# Substitutions in a minibinder against a barstar domain protein

The target, a barstar (barnase inhibitor) domain-containing protein: MIRTIGPKVDLAGLIADAIEEGREVHVVEATETKQGTLEAFAEALDFPGWFGHNLDALADCLDHLAEHATQPWELIVDHVAALRAADDPAYTGLHLVLADLTLRHPSIHVTLLAR

The starting minibinder, 94 residues long: GRYRVRIVSESEGLTEAAKKLVEKIREDLEEAYADIVEGILEDEEEQNKMEEIYKKYKGVAIDADQRGDDYYVFIYIRVGDRLLLVTLELEEVN

Predicted starting complex, target first:
């Protein structure tokens, strides 16, 4: 499942709810740039050193981690409105990657915070 | 306000089955969001409506976005090896 919430957001409440559902929570801080956002994913999810800092590589790394996951996920991407405003094509590409992730791995929930 | 839901863009390559599925989702969205008082992203009740529609349809991803005063819904449908996008708009009807 993918969903977009905001701009009024209770992040602590979202995290608490996901933990109560038995989900492993990951929080990624999007930035105003595509590259900064990709780096935020790599850091938050501890991507391997061969990560190729593009949307195709992001999809591959997320798919790899999802295949080895032992719990359902709550993947929260915060501040996506900053990326959307500064680089709408990058935001659209990111949204597609994350939507596809939830279709390929139904145990993964994605929440985008439009703030 | 009262809203209608219409398709505003779609990827090339949708099958007739996928188009029928999109129309069914459009009808469900139109019923669910006929009377929006606040933004669909900010109100818990409106978010729950989207989640209920999402649960009805396996093999698609559905999300909403509000950009200024415009409301959009994105439907992602896999056809073969491709992920296709259909974009809908919620249009206010007086």
């Amino acid at each position: 499942m993918i969903r977009t919430i905001g701009p009024k957001v209770d992040l602590a409440g979202l995290i608490a709810d996901a933990i109560e559902e038995g989900r492993e929570v990951h929080v990624v801080e999007a930035t105003e740039t595509k590259q900064g956002t990709l780096e935020a994913f790599a850091e938050a999810l501890d991507f391997p050193g061969w990560f190729g800092h593009n949307l195709d590589a992001l999809a591959d790394c997320l798919d790899h981690l999802a295949e080895h996951a032992t719990q359902p996920w709550e993947l929260i991407v915060d501040h996506v409105a900053a990326l959307r405003a500064a680089d709408d094509p990058a935001y659209t590409g990111l949204h597609l990657v994350l939507a596809d992730l939830t279709l390929r791995h139904p145990s993964i929930h994605v929440t985008l915070l439009a703030r | 306000g009262r809203y209608r839901v219409r398709i505003v863009s779609e990827s090339e390559g949708l099958t007739e089955a996928a188009k029928k599925l999109v129309e069914k989702i459009r009808e469900d969205l139109e019923e669910a969001y006929a009377d929006i008082v606040e933004g669909i992203l900010e109100d818990e009740e409106e978010q729950n409506k989207m989640e209920e529609i999402y649960k009805k349809y396996k093999g698609v991803a559905i999300d909403a976005d509000q950009r200024g005063d415009d409301y959009y819904v994105f439907i992602y449908i896999r056809v073969g090896d491709r992920l296709l996008l259909v974009t809908l708009e919620l249009e206010e009807v007086n």

The site combined the target's first strand (M1 to I5) and the following loop with a helical surface. That surface offered H95, the nonpolar L96, A99 and L103, and the charged R84, D88, D100 and R104.

Every statement about binding comes from a predicted interface, so structures and outcomes alike were computed, not measured. Each trial made one substitution in the reference, the best binder design up to that point.

## Trial 1: D63W

Binder D63, on strand 2, lay against target I2, R3, T4 and H95, hydrogen bonding to H95 and to both the backbone and side chain of T4. The D63W variant was expected to bind far less tightly than the reference. It could not be placed reliably on the target, probably because the bulky indole did not fit.

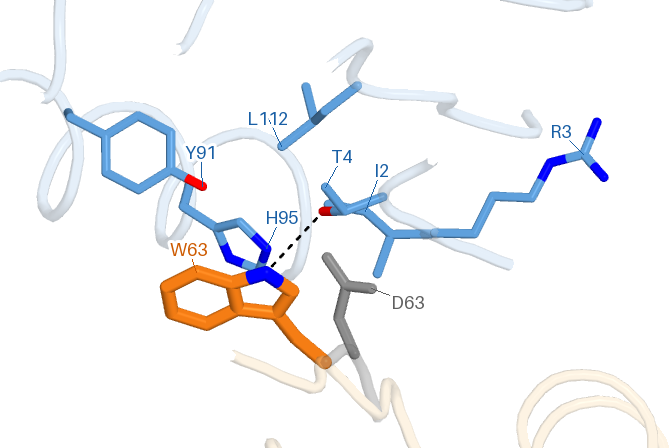
D63W near target I2, R3, T4 and H95, with the old side chain gray, the new one orange and target residues blue. The close-ups each come from a single predicted structure, whose polar contacts are dashed; the text goes by what most predictions agree on, which may be fewer bonds.

## Trial 2: R78A

Binder R78, on strand 3, formed a salt bridge with target D100 while sitting near the like-charged R104. With R78A, the binder was predicted to grip the target worse. Alanine made no lasting contact, suggesting that the salt bridge had outweighed any repulsion.

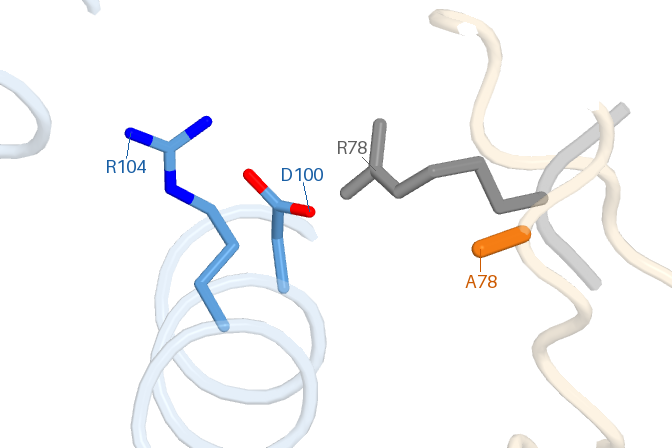
R78A with target D100 and R104.

## Trial 3: Q47L

Binder Q47, in helix 2, only grazed target I5. Q47L yielded a binder modelled to grip more firmly than the reference, and it was carried forward. Leucine merely brushed target T4, so the contacts did not explain the gain.

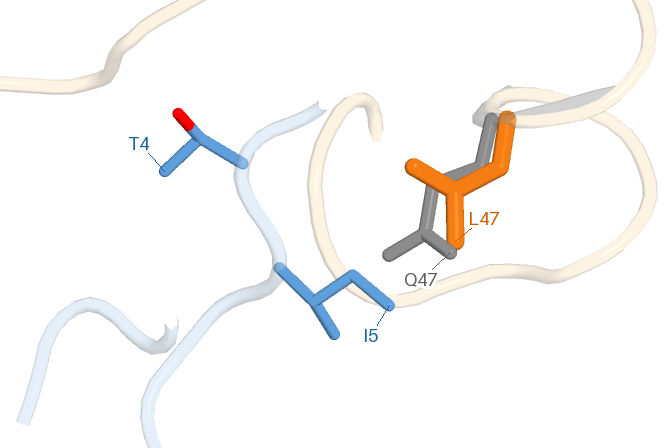
Q47L beside target T4 and I5.

## Trial 4: D63K

Lysine reversed the charge of binder D63, the hydrogen-bond partner of target T4 and H95. Next to the reference, the D63K variant was predicted to bind far worse. No dependable binding arrangement emerged. A long, positive side chain plausibly suited neither the available space nor the nearby target R3.

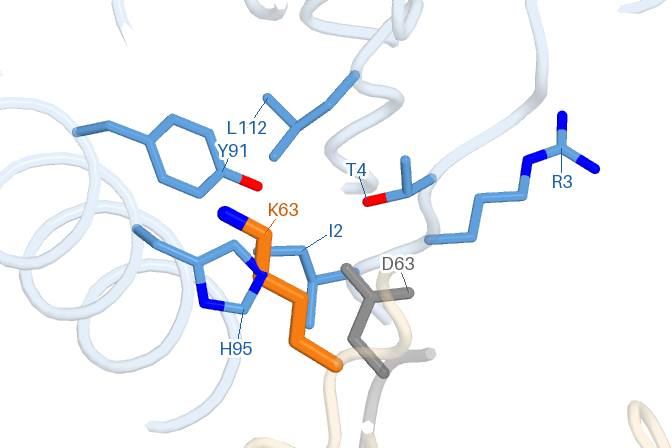
D63K laid onto the earlier design's pose, with target I2, R3, T4 and H95.

## Trial 5: L83W

Binder L83, on strand 4, rested against target L96 and D100. The L83W variant was expected to bind much less tightly than the reference. Tryptophan also reached target A99 and L103, but the binder shifted: its A61 left target L103, and its D63 traded target I2 and R3 for R84 and Y91. The larger ring apparently won local contacts at the expense of the overall fit.

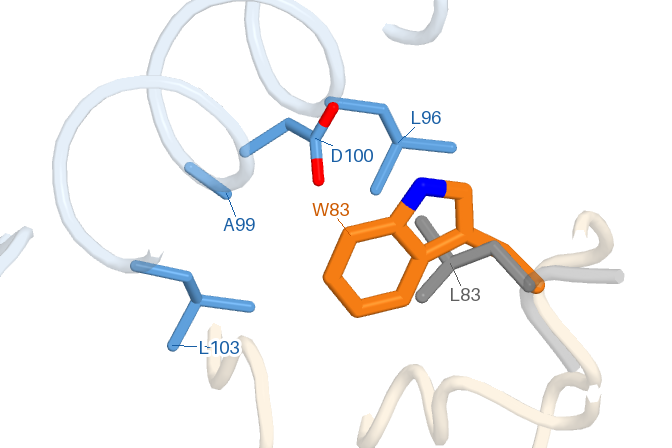
L83W with target L96, A99, D100 and L103, the old binder laid onto the new pose.

## Trial 6: D63Q

Glutamine put a longer, neutral side chain where binder D63 linked target T4 and H95. With D63Q, the computed grip was far worse. Glutamine still hydrogen bonded to both side chains but lost the T4 backbone, and binder L83 came away from target L96. The extra methylene probably upset the spacing.

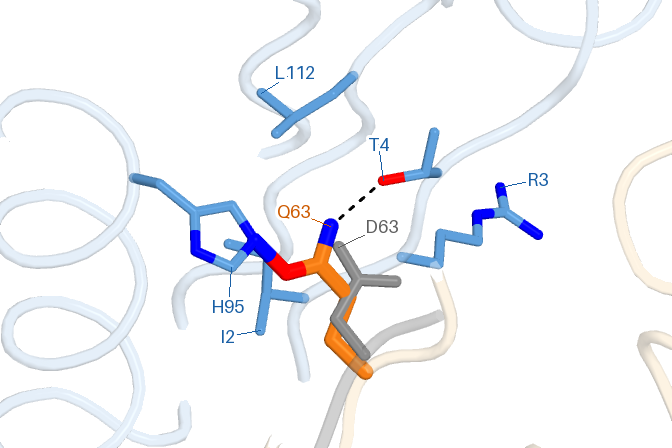
D63Q among target I2, R3, T4 and H95.

## Trial 7: Y54I

Binder Y54, in helix 2, leaned on target M1. Y54I yielded a binder predicted to grip less firmly than the reference. Isoleucine found no consistent partner, and binder L41 and E42 lost contacts with target T4 and G6, including a backbone hydrogen bond. Position 54 seemed to need enough reach to hold the start of the target strand.

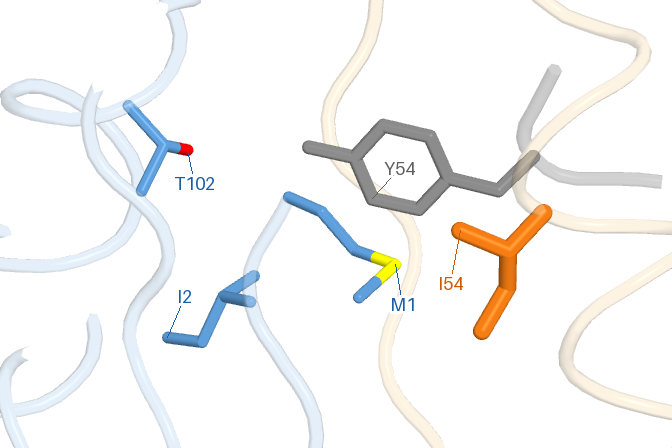
Y54I near target M1, I2 and T102.

## Trial 8: L41Y

Binder L41, in a loop, touched target T4 and shared a backbone hydrogen bond with G6. Next to the reference, the L41Y variant was modelled to bind worse. Tyrosine covered target T4, I5 and G6, but the hydrogen bond vanished, and binder E51 and Y54 left target M1. Accommodating the ring may have pulled the loop out of alignment.

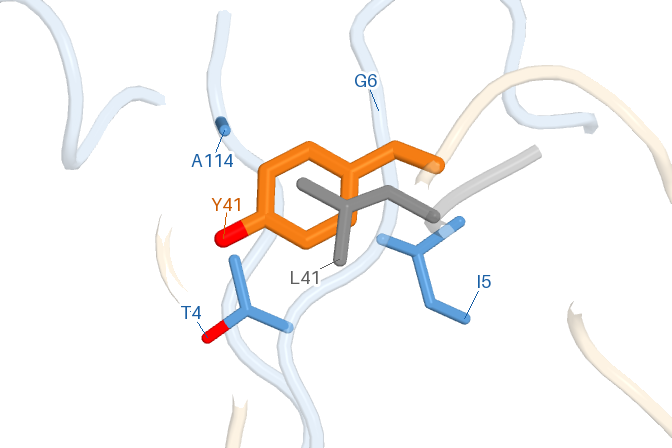
L41Y alongside target T4, I5 and G6.

## Trial 9: D63Y

Tyrosine replaced binder D63 between the target's first strand and H95. The D63Y variant was expected to bind far less tightly than the reference. Its position on the target was uncertain. As with tryptophan, an aromatic ring was probably too large.

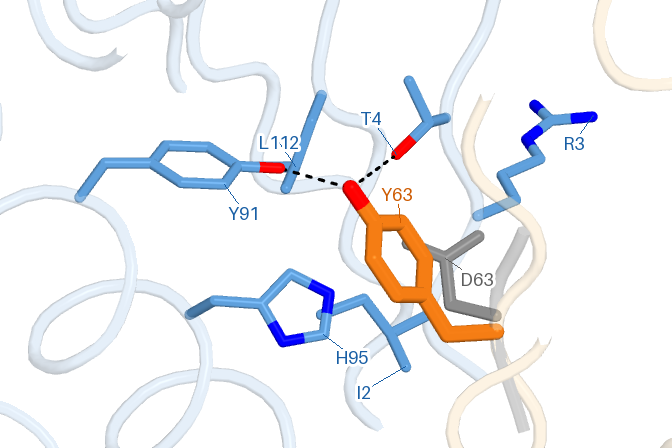
D63Y with target I2, R3, T4, Y91 and H95.

## Trial 10: A61G

Binder A61, on strand 2, sat against target L103. With A61G, the binder was predicted to grip worse. Glycine scarcely reached L103, although binder R78 gained contact with it. Removing the methyl group likely cost hydrophobic packing and may have loosened the strand.

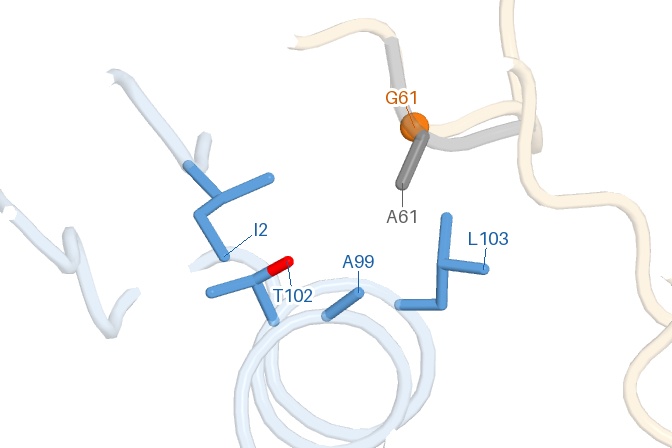
A61G near target A99, T102 and L103.

## Trial 11: D63L

Leucine removed the carboxylate through which binder D63 bonded to target T4 and H95. D63L yielded a binder computed to grip less firmly than the reference. Leucine kept the same neighbours without the hydrogen bonds, while binder residues 64 to 66 formed new ones. These, and a branched shape resembling aspartate's, may have limited the loss.

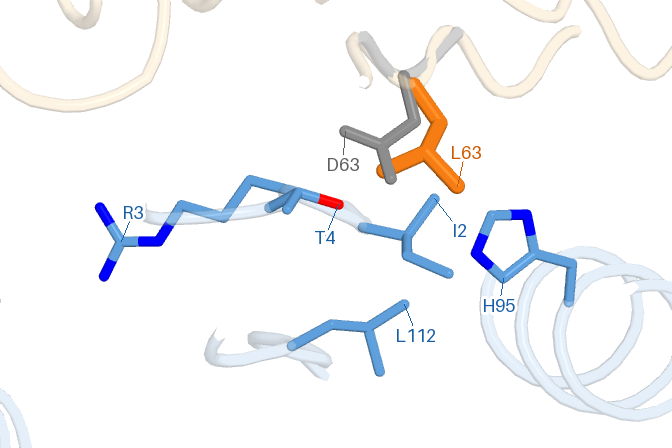
D63L among target I2, R3, T4 and H95.

## Trial 12: D63N

Asparagine kept the size of binder D63, beside target T4 and H95, but removed its charge. Next to the reference, the D63N variant was predicted to bind worse. The hydrogen bonds survived, including that to the T4 backbone, which suggested that the charge itself contributed: a carboxylate generally accepts stronger hydrogen bonds than an amide.

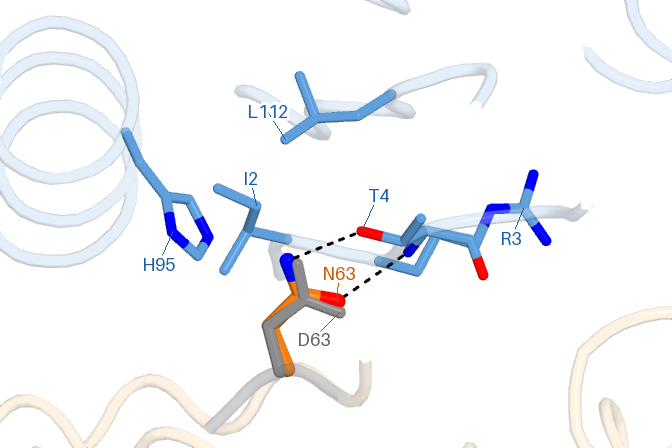
D63N beside target I2, R3, T4 and H95.

## Trial 13: L47Y

Binder L47, introduced in trial 3, made only glancing contact with target T4. The L47Y variant was expected to bind less tightly than the reference, so leucine stayed. Tyrosine just skimmed target T4 and I5, while binder E42 lost target G6 and binder Y54 lost target M1. The ring perhaps disturbed its neighbours while adding little itself.

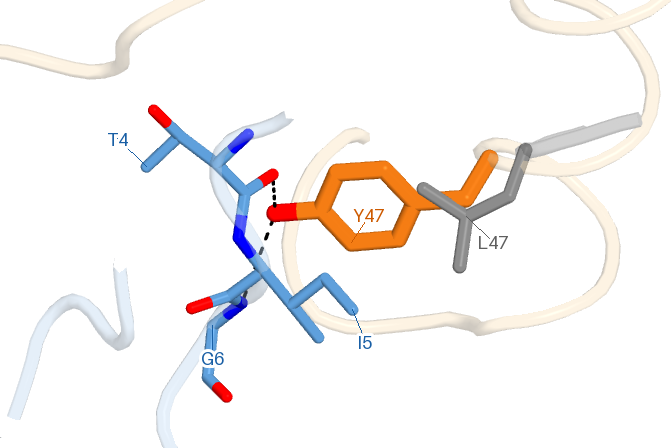
L47Y near target T4, I5 and G6.

## Trial 14: D63S

Serine shortened binder D63, which spanned target I2, R3, T4 and H95. With D63S, the modelled grip was far worse. Serine retained only the I2 contact and the H95 hydrogen bond, and binder F74 lost touch with target H95. Serine was probably too short to bridge strand and helix fully.

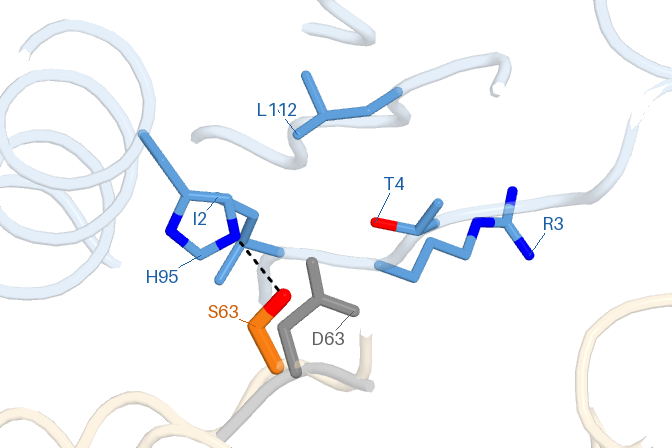
D63S with target I2, R3, T4 and H95.

## Trial 15: V60I

Binder V60, in a loop, lay at the fringe of target L103. V60I yielded a binder predicted to grip far less firmly than the reference. Isoleucine was equally peripheral. Binder E44 approached the like-charged target D17, and binder E42 and F74 lost target G6 and H95, but the local contacts did not explain so large an effect.

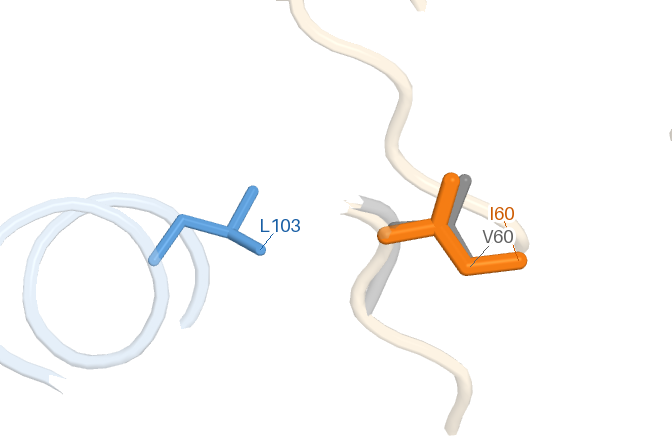
V60I beside target L103.

## Trial 16: Y54R

Arginine replaced binder Y54, whose partner was target M1. Next to the reference, the Y54R variant was predicted to bind better, and the substitution was carried forward with Q47L. Arginine kept M1, reached target R3 and hydrogen bonded to the I2 backbone. Binder E42 also gained target P7, and binder R78 gained target L103 and R104. A long, flexible hydrogen-bond donor apparently suited this end of the strand.

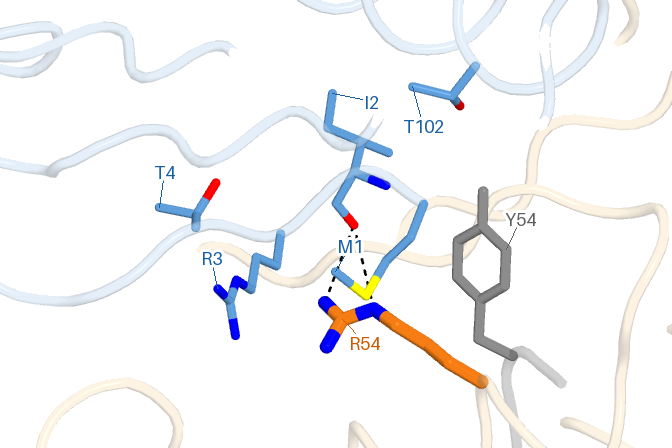
Y54R alongside target M1, I2 and R3.

## Trial 17: V60F

Phenylalanine replaced binder V60, which hardly met target L103. The V60F variant was expected to bind about as well as the reference, and valine was retained. The ring also only grazed L103, while binder L47 and F74 gained contacts with target I5 and H95. Size alone thus seemed a poor explanation for V60I, although the reference had since changed.

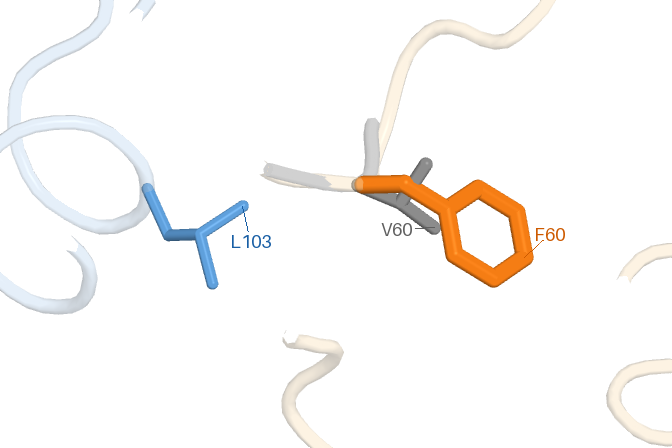
V60F beside target L103.

## Trial 18: D63Y

Tyrosine again replaced binder D63 at target T4 and H95, now with R54 present in the binder. With D63Y, the predicted grip was far worse. No trustworthy complex emerged, suggesting that the added contacts at position 54 could not offset a bulky ring here.

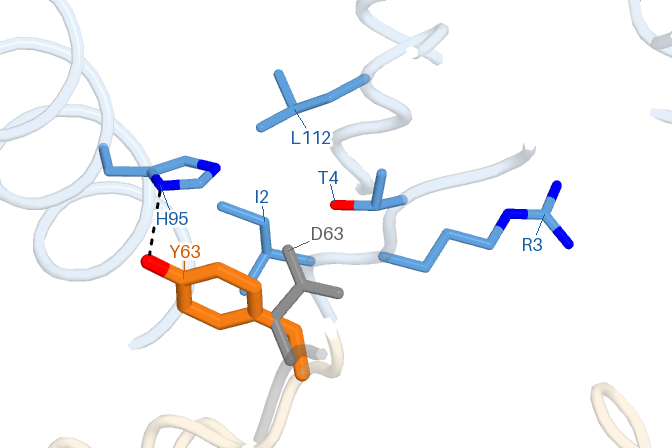
D63Y among target I2, R3, T4 and H95.

## The final design

The best design was Q47L+Y54R, from trial 16. It was predicted to bind far better than the starting design, and its interface was modelled with confidence.

Final sequence: GRYRVRIVSESEGLTEAAKKLVEKIREDLEEAYADIVEGILEDEEELNKMEEIRKKYKGVAIDADQRGDDYYVFIYIRVGDRLLLVTLELEEVN

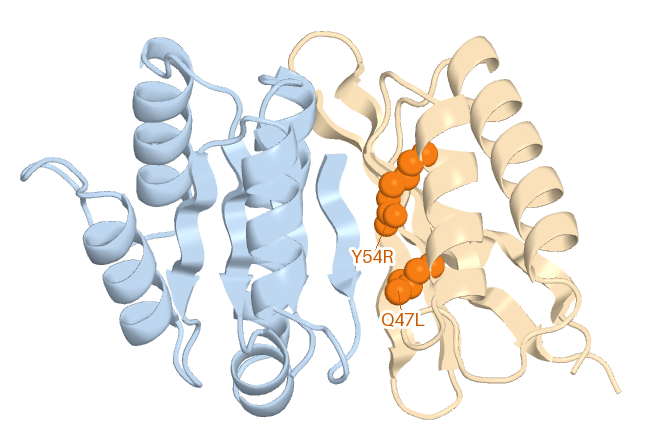
The whole final complex, with the target pale blue, the binder pale orange and the Q47L+Y54R side chains as orange spheres.

## What this target wants from a binder

Above all, the predictions favored aspartate at binder position 63, bridging target T4 and H95. The similarly sized asparagine and leucine were the least costly replacements. Along the target's first strand and loop, they favored arginine at binder position 54 and leucine at 41 and 47.

On the helical surface, they favored binder A61 against target L103, binder L83 against target L96, and binder R78 paired with target D100. Binder D65, R67 and Y76 engaged target R84, D88 and H95 respectively, but were never varied.

The predictions argued against aromatic, longer or shorter side chains at binder position 63, tyrosine at 41 or 47, tryptophan at 83, isoleucine at 54 or 60, and trimming 61 or 78. Larger rings sometimes touched more of the target, but often displaced contacts elsewhere.